The target is the GST C-terminal domain of Protein IN2-1 homolog B from Oryza sativa subsp. japonica.

Target sequence: DSEKQQFAEELLAYTDAFNKASYSSIVAKGDVCDEAVAALDKIEAALSKFNDGPFFLGQFSLVDIAYVPFIERFQIFFSGIKNYDITKGRPNLQKFIEEVNKIHAYTETKQDPQFLLEHTKKRL

Starting nanobody (VHH) binder, numbered sequentially along the chain: DVQLVESGGGSVQAGGSLRLSCAASGRTDSINIMAWFRQAPGKEREFVVAILLETGLTSYADSVKGRFTISVDNAKDTVYLQMNSLKPEDTAVYYCAAIQLFSGDQPRRFYWGLGTQVTVSS

A model of the two together, with the target as the first chain:
């Protein structure tokens, strides 16, 4: 309870640094940079903090929602631009992505508002 | 610079339904996540549900799964919470929240509404 709440606040605050390190590496010339690797390793480690599920707090929470748009984009961008698989050597991150994709498929099947998708694309 | 106005709260008997609304105005184009939180008397504010506007991905607290549904009105920057099969334990002030994630030179921001009371009597 209190431990999960404190960790959630730390992770939400860390989104800024994670996103900056990753995006900077994607747009820079050359191979993936050390700062991005360290940021990915940090969230890999964070995913092991609790053992009652595959998500950042174990159970699916707001923290996961905050990270998903960036993790999904970075998986695509690192693979396509840097030939770097962010899940290789990171089994917790691999599992996180797999479990989130199950939720995406369910959500899209149940709720598929065209305006929401168009609105979301503008915010990227 | 984002304002959130909740409505739809009220009193209902156990087993009943209510639909809350949250109208967002101002610079809403930077908002990534809309969420509902609630605070019961004598308890800390707790998470109820969030939706990632980009994809429709949702996360519900276990206590409300299957009973509550979040949705978005594509014409009005309005988020709804449909609450079915209400229980006395759902009695709380419900707060709408909007979250702007980091966007380069803009820090993460968390916006709150003033809340709307929901009372469920047995």
């Amino acid at each position: 309870d209190s431990e999960k709440q404190q960790f959630a606040e730390e992770l939400l605050a860390y989104t800024d640094a994670f996103n900056k390190a990753s995006y900077s590496s994607i747009v820079a010339k050359g191979d993936v940079c050390d700062e991005a690797v360290a940021a990915l390793d940090k969230i890999e480690a964070a995913l092991s903090k609790f053992n009652d599920g595959p998500f950042f707090l174990g159970q699916f929470s707001l923290v996961d929602i905050a990270y998903v748009p960036f993790i999904e984009r970075f998986q695509i961008f690192f693979s396509g631009i840097k030939n770097y698989d962010i899940t290789k050597g990171r089994p917790n991150l691999q599992k996180f992505i797999e479990e989130v994709n199950k939720i995406h498929a369910y959500t899209e099947t149940k709720q598929d508002p065209q305006f929401l998708l168009e609105h979301t694309k503008k915010r990227l | 610079d984002v304002q959130l106005v909740e409505s739809g709260g009220g009193s209902v008997q156990a087993g009943g339904s209510l639909r809350l609304s949250c109208a967002a105005s101002g610079r809403t184009d930077s908002i990534n996540i809309m969420a509902w939180f609630r605070q019961a008397p004598g308890k800390e504010r707790e998470f109820v549900v969030a939706i990632l506007l980009e994809t429709g991905l949702t996360s519900y607290a276990d206590s409300v799964k299957g009973r509550f549904t979040i949705s978005v009105d594509n014409a009005k920057d309005t988020v709804y919470l449909q609450m079915n099969s209400l229980k006395p334990e759902d009695t709380a002030v419900y707060y709408c929240a909007a979250i702007q994630l980091f966007s380069g030179d803009q820090p993460r921001r968390f916006y709150w509404g003033l809340g709307t009371q929901v009372t469920v009597s047995s």

All structures and binding effects described here are predicted by computation rather than measured in a laboratory.

## Variant 1: D29A/I33W

If D29A/I33W is made in the binder's CDR1, does predicted binding suffer?

Result: Yes, predicted binding suffers. Neither the starting design nor this variant can be placed reliably on the target, so contacts cannot explain the drop. One edit removes a negative charge and the other adds a bulky ring, and either could be responsible. The starting design remains the running best.

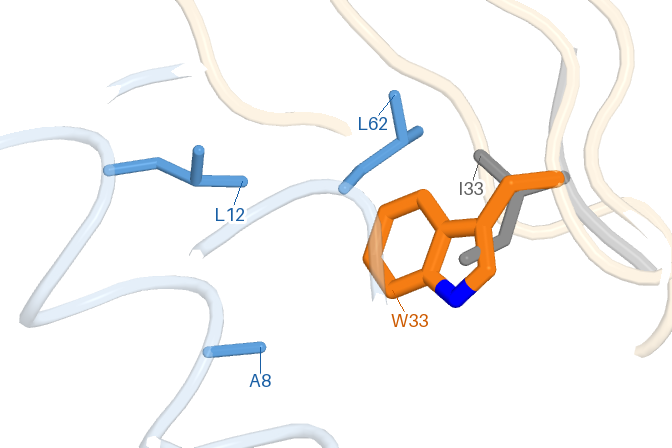
I33W near target A8, L12 and L62, with the old binder laid onto the new pose, the old side chain in gray, the new one in orange and target residues in blue. The close-ups each come from a single predicted structure, whose polar contacts are dashed; some don't hold up in repeat predictions, and the text doesn't count them.

## Variant 2: D29S/T58I

How about D29S/T58I, in the binder's CDR1 and CDR2: good idea or bad idea?

Result: Neither, really. Predicted binding holds about steady. Trading an acid for a small polar residue and a threonine for a hydrophobic one leaves the binder's placement just as uncertain, with no dependable contacts to compare. Neither edit is kept.

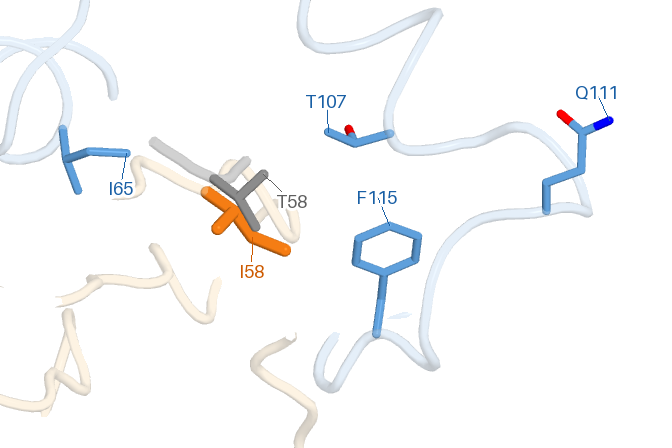
T58I with target I65, T107, Q111 and F115.

## Variant 3: R108M

Does R108M, in CDR3, reduce how well the binder is expected to hold onto the target?

Result: No, the predicted hold becomes firmer. Where the earlier placement is uncertain, this one is well defined: binder M108 rests against target L12 and makes a backbone hydrogen bond to target D16, both in a helix. Methionine is long and flexible like arginine but uncharged, which probably makes it a better neighbor for leucine. R108M is carried forward in the new running best.

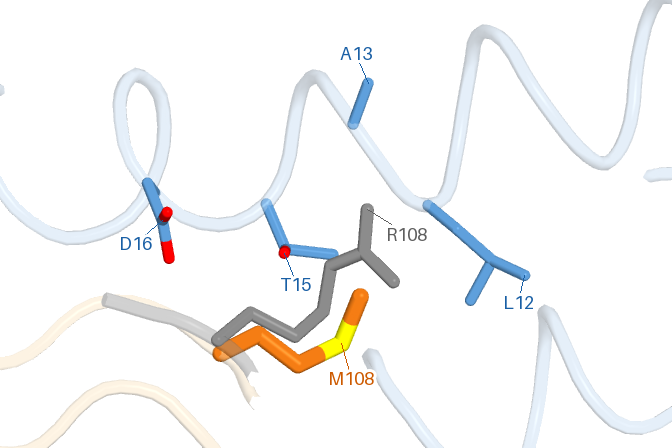
R108M with target L12, A13, T15 and D16.

## Variant 4: D29F/F102W

If D29F/F102W is added, in the binder's CDR1 and CDR3, does predicted binding suffer?

Result: No, predicted binding improves greatly. Binder F102 lies against target D16, N19 and K20, and W102 keeps all three while also reaching target Y23 and F70. The larger indole ring plausibly spans the gap to these aromatic side chains. Binder position 29 has no lasting contact before or after, so the contacts point to F102W, though the paired edits prevent assigning credit. Both enter the running best.

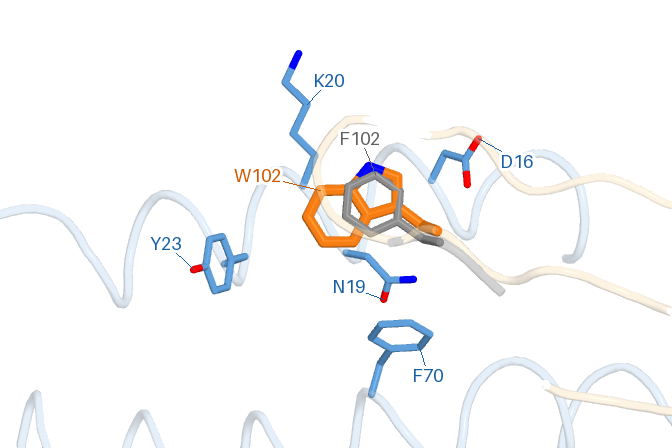
F102W with target D16, N19, K20, Y23 and F70.

## Variant 5: R109K

Is R109K, in the binder's CDR3, a good idea or a bad one?

Result: Neither, as computed binding stays about the same. The edit preserves the positive charge, and neither side chain engages the target consistently, so the interface has little to gain or lose. The running best keeps R109.

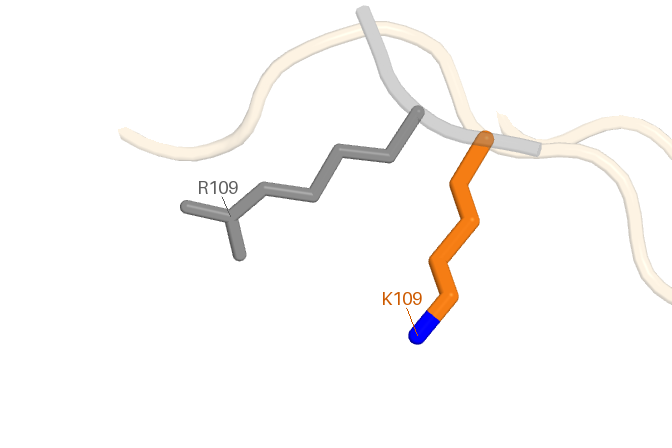
R109K, with no target residue close enough to be drawn.

## Variant 6: E54W/W102N

Does E54W/W102N, in CDR2 and CDR3, loosen the binder's predicted hold?

Result: Yes, the predicted hold is much weaker. In the running best, binder E54 forms a salt bridge with target R73, and binder W102 covers target D16, N19, K20, Y23 and F70. The variant gives up both the charge and that broad ring, and it no longer has a reliable position on the target. Either loss could be costly, but their shares cannot be separated. Both edits are dropped.

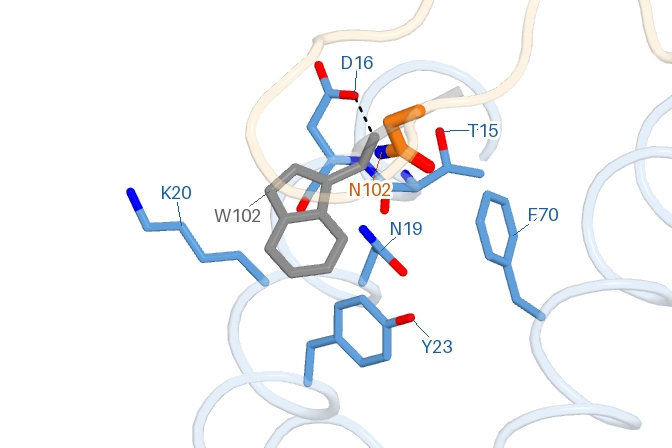
W102N with target T15, D16, N19, K20, Y23 and F70.

## Variant 7: L57F/P107Y

If the binder takes L57F/P107Y, in CDR2 and CDR3, does modelled binding suffer?

Result: Yes, modelled binding suffers badly. Binder L57 nestles among target F60, I65, V68, I103 and H104, while binder P107 only grazes target D16. After the edits, the placement is too uncertain to read contacts from. Phenylalanine may fit poorly in a hollow that suits leucine, or losing proline may reshape CDR3, but neither idea is tested alone. The running best is unchanged.

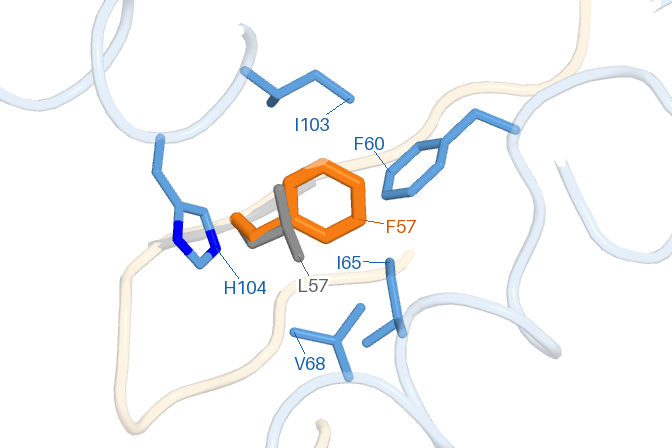
L57F with target F60, I65, V68, I103 and H104, the variant laid onto the earlier design's pose.

## Variant 8: G56R/Q100R

What about G56R/Q100R, in the binder's CDR2 and CDR3: good idea or bad idea?

Result: Good idea, as predicted affinity rises. Binder G56 has no regular partner, and R56 just brushes target T109. Binder position 100 makes no persistent contact as either glutamine or arginine. So small a difference hardly explains the gain. Added positive charge or altered loop shape might contribute, and neither edit can be credited alone. Both are carried forward in the running best.

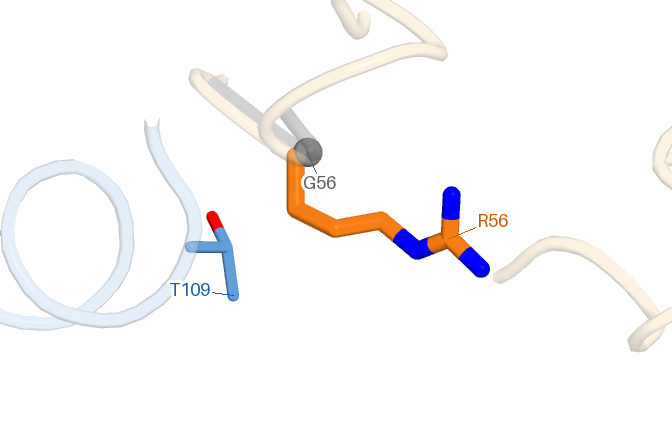
G56R with target T109.

## Variant 9: I33K/A50W

Does I33K/A50W, in CDR1 and CDR2, weaken the binder's expected grip?

Result: Yes, the expected grip weakens sharply. Beforehand, binder I33 sits against target I65 and A66, and binder A50 lightly meets target L62 and I65. Afterward, no trustworthy arrangement of the complex emerges. Lysine would bring a charge onto a hydrophobic patch, and tryptophan may need more room than alanine leaves, so either could disrupt the fit. Neither edit is kept.

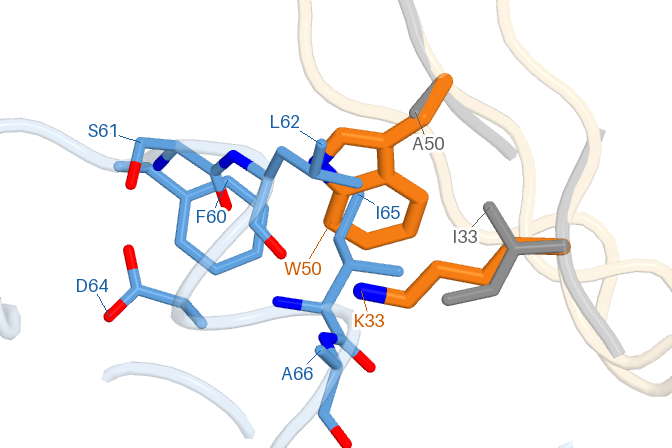
I33K/A50W with target F60, S61, L62, D64, I65 and A66, the variant laid onto the earlier design's pose.

## Variant 10: P107N/M108V

If P107N/M108V is made in the binder's CDR3, does computed binding suffer?

Result: Yes, computed binding falls. Binder N107 lies more fully against target D16 than the proline does. Binder V108 retains the backbone hydrogen bond to D16 and also leans on that residue, but it loses methionine's contact with target L12. Extra contact with the aspartate apparently fails to make up for the lost hydrophobic one, though removing proline could matter too. The running best keeps P107 and M108.

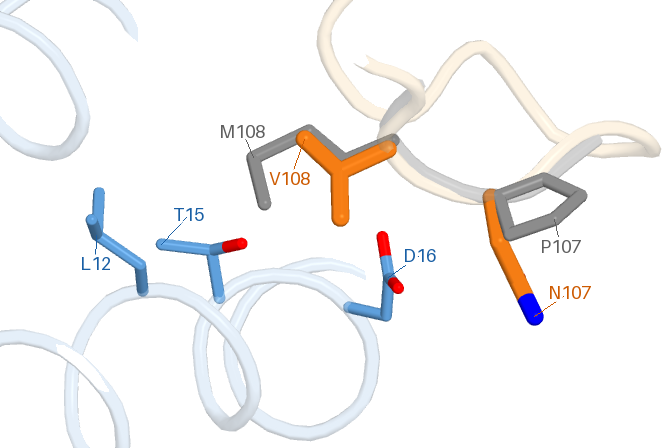
P107N/M108V with target L12, T15 and D16.

## Variant 11: M108N

Take M108N in the binder's CDR3: good idea or bad idea?

Result: Bad idea; predicted binding drops steeply. Binder N108 makes a hydrogen bond to target T15 and rests on target D16, but the contact with target L12 and the backbone hydrogen bond to D16 are gone. Elsewhere, binder S59 loses its packing against target I65. A new hydrogen bond need not be a net gain, since polar groups must give up water to form it, and here it seems a poor trade. The edit is discarded.

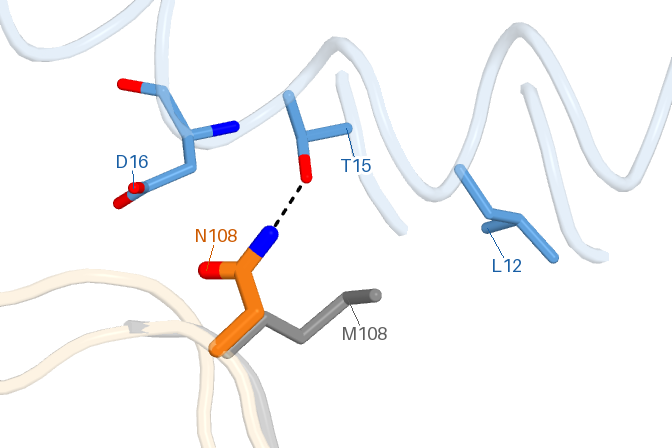
M108N with target L12, T15 and D16.

## Variant 12: I99V/P107H

Does I99V/P107H, in CDR3, reduce the binder's modelled hold on the target?

Result: Yes, the modelled hold is reduced. Binder I99 reaches target L62, whereas V99, one carbon smaller, has no stable contact. Binder F110 now meets L62 instead. Binder H107, like the proline it replaces, only skims target D16. Poorer coverage of L62 is a plausible cause, but so is a change in the loop without its proline. Neither edit is carried forward.

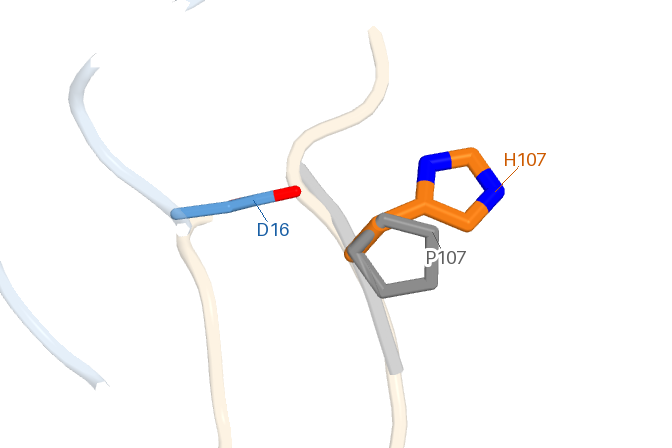
P107H with target D16.

## Variant 13: T58V

If T58V is made in the binder's CDR2, does predicted binding suffer?

Result: Yes, predicted binding declines. Threonine and valine both make only glancing contact with target F60 and I65, so the contacts do not account for the result. The two have similar shapes, and threonine's hydroxyl may help through solvation or local structure, though that is conjecture. The running best keeps T58.

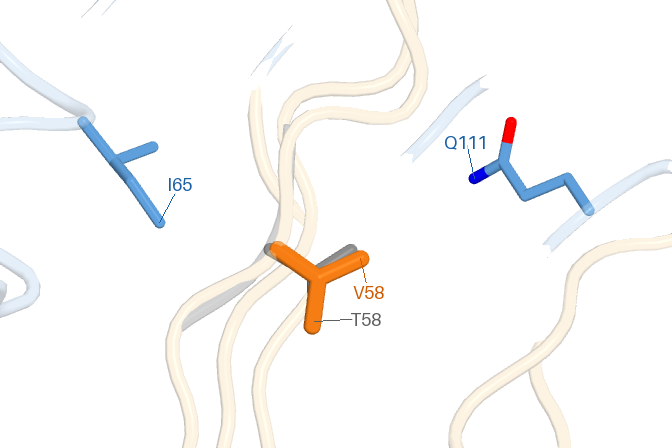
T58V with target I65 and Q111.

## Variant 14: R56G/M108S

Is R56G/M108S, in the binder's CDR2 and CDR3, a good idea or a bad one?

Result: A bad one, with a large drop in computed binding. Restoring binder G56 swaps a faint contact with target T109 for a faint one with target T107. Binder S108 keeps the backbone hydrogen bond to target D16 and adds further hydrogen bonding to it, yet it does not reach target L12. This again suggests that polar bonds cannot replace methionine's packing, although undoing G56R may share the blame. Both edits are dropped.

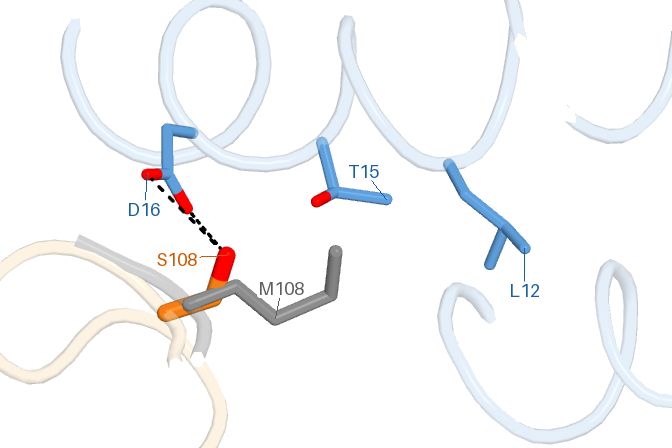
M108S with target L12, T15 and D16.

## Variant 15: S59V

Does S59V, in CDR2, loosen the binder's predicted hold?

Result: No, the predicted hold is essentially unaffected. Binder S59 makes a hydrogen bond to the backbone of target F60 and lies against target F60, S61 and I65. Valine loses the bond but keeps those neighbors, and binder T55 gains contact with target H104. The bond may be dispensable, or nonpolar contact may offset its loss. With no clear gain, the running best keeps S59.

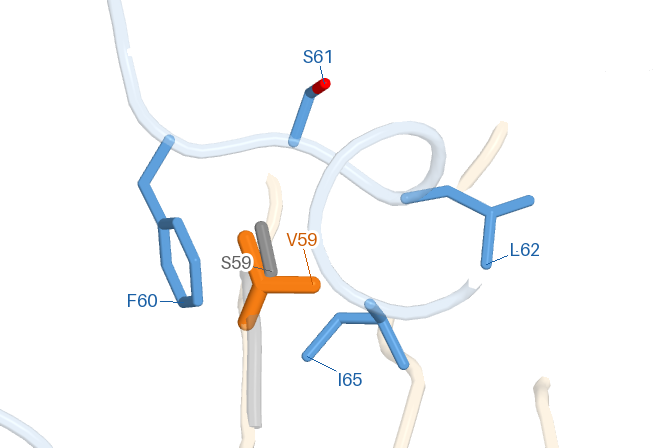
S59V with target F60, S61, L62 and I65.

## Variant 16: M108V

If M108V is made alone in the binder's CDR3, does modelled binding suffer?

Result: Yes, modelled binding suffers. As in variant 10, binder V108 preserves the backbone hydrogen bond to target D16 and sits against that residue instead of target L12. This time binder P107 is untouched, so M108V is enough to cause a decline. Valine is hydrophobic but probably too short to reach the leucine. The running best keeps M108.

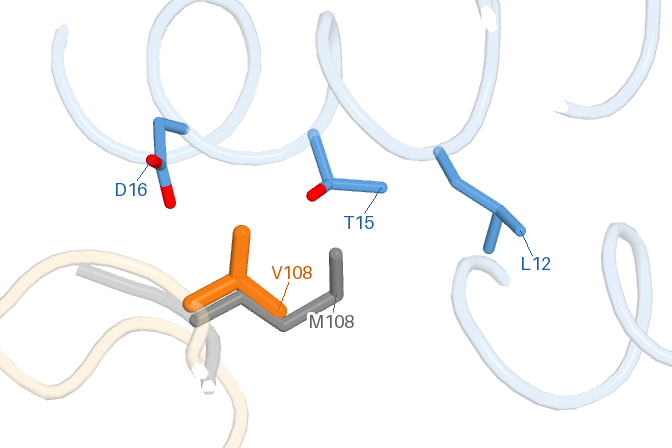
M108V with target L12, T15 and D16.

## The overall best design

The best design is variant 8, which carries D29F/G56R/Q100R/F102W/R108M relative to the start. It is predicted to bind far better than the starting nanobody, and its interface is modelled with confidence.

Final sequence: DVQLVESGGGSVQAGGSLRLSCAASGRTFSINIMAWFRQAPGKEREFVVAILLETRLTSYADSVKGRFTISVDNAKDTVYLQMNSLKPEDTAVYYCAAIRLWSGDQPMRFYWGLGTQVTVSS

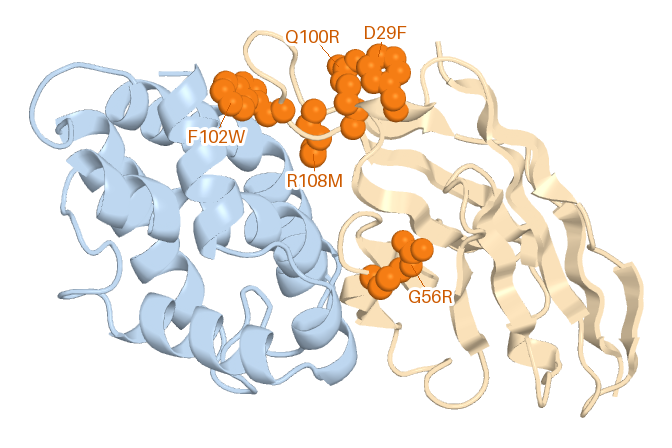
The whole final complex, with the target in pale blue, the binder in pale orange and the side chains that differ from the start as orange spheres.

## What this target wants from a binder

The predictions favor two CDR3 anchors along the target helix that runs through L12 to Y23. The better supported is a long, uncharged, hydrophobic side chain at binder position 108, where methionine reaches target L12 while keeping a backbone hydrogen bond to target D16. The other is a large aromatic at binder position 102, where tryptophan covers target D16, N19, K20 and Y23 in the final model, though its evidence comes from paired edits.

They also favor nonpolar side chains over the target's hydrophobic surface. Binder I33 meets target I65 and A66, binder F47 and I99 meet target L62, binder L52 meets target P69, and binder L101 meets target A66 and F70. Binder L57 fits among target F60, I65, V68, I103 and Y106.

Polar contacts complete the modelled interface. Binder E54 supplies a negative charge for target R73, binder E44 makes a hydrogen bond to target Q5, and binder T55 rests on target Y106 with a backbone hydrogen bond to target T109. Binder position 59 accepts serine or valine, while position 58 prefers threonine to valine. Binder F29, R56 and R100 arrive in favorable pairs, but their individual value is unknown.

Above all, the predictions argue against short, polar or charged replacements for binder M108, even those that add hydrogen bonds. More tentatively, because the edits come in pairs, they discourage a charge at binder position 33, larger rings at 33, 50 or 57, shortening I99, and giving up E54 or W102.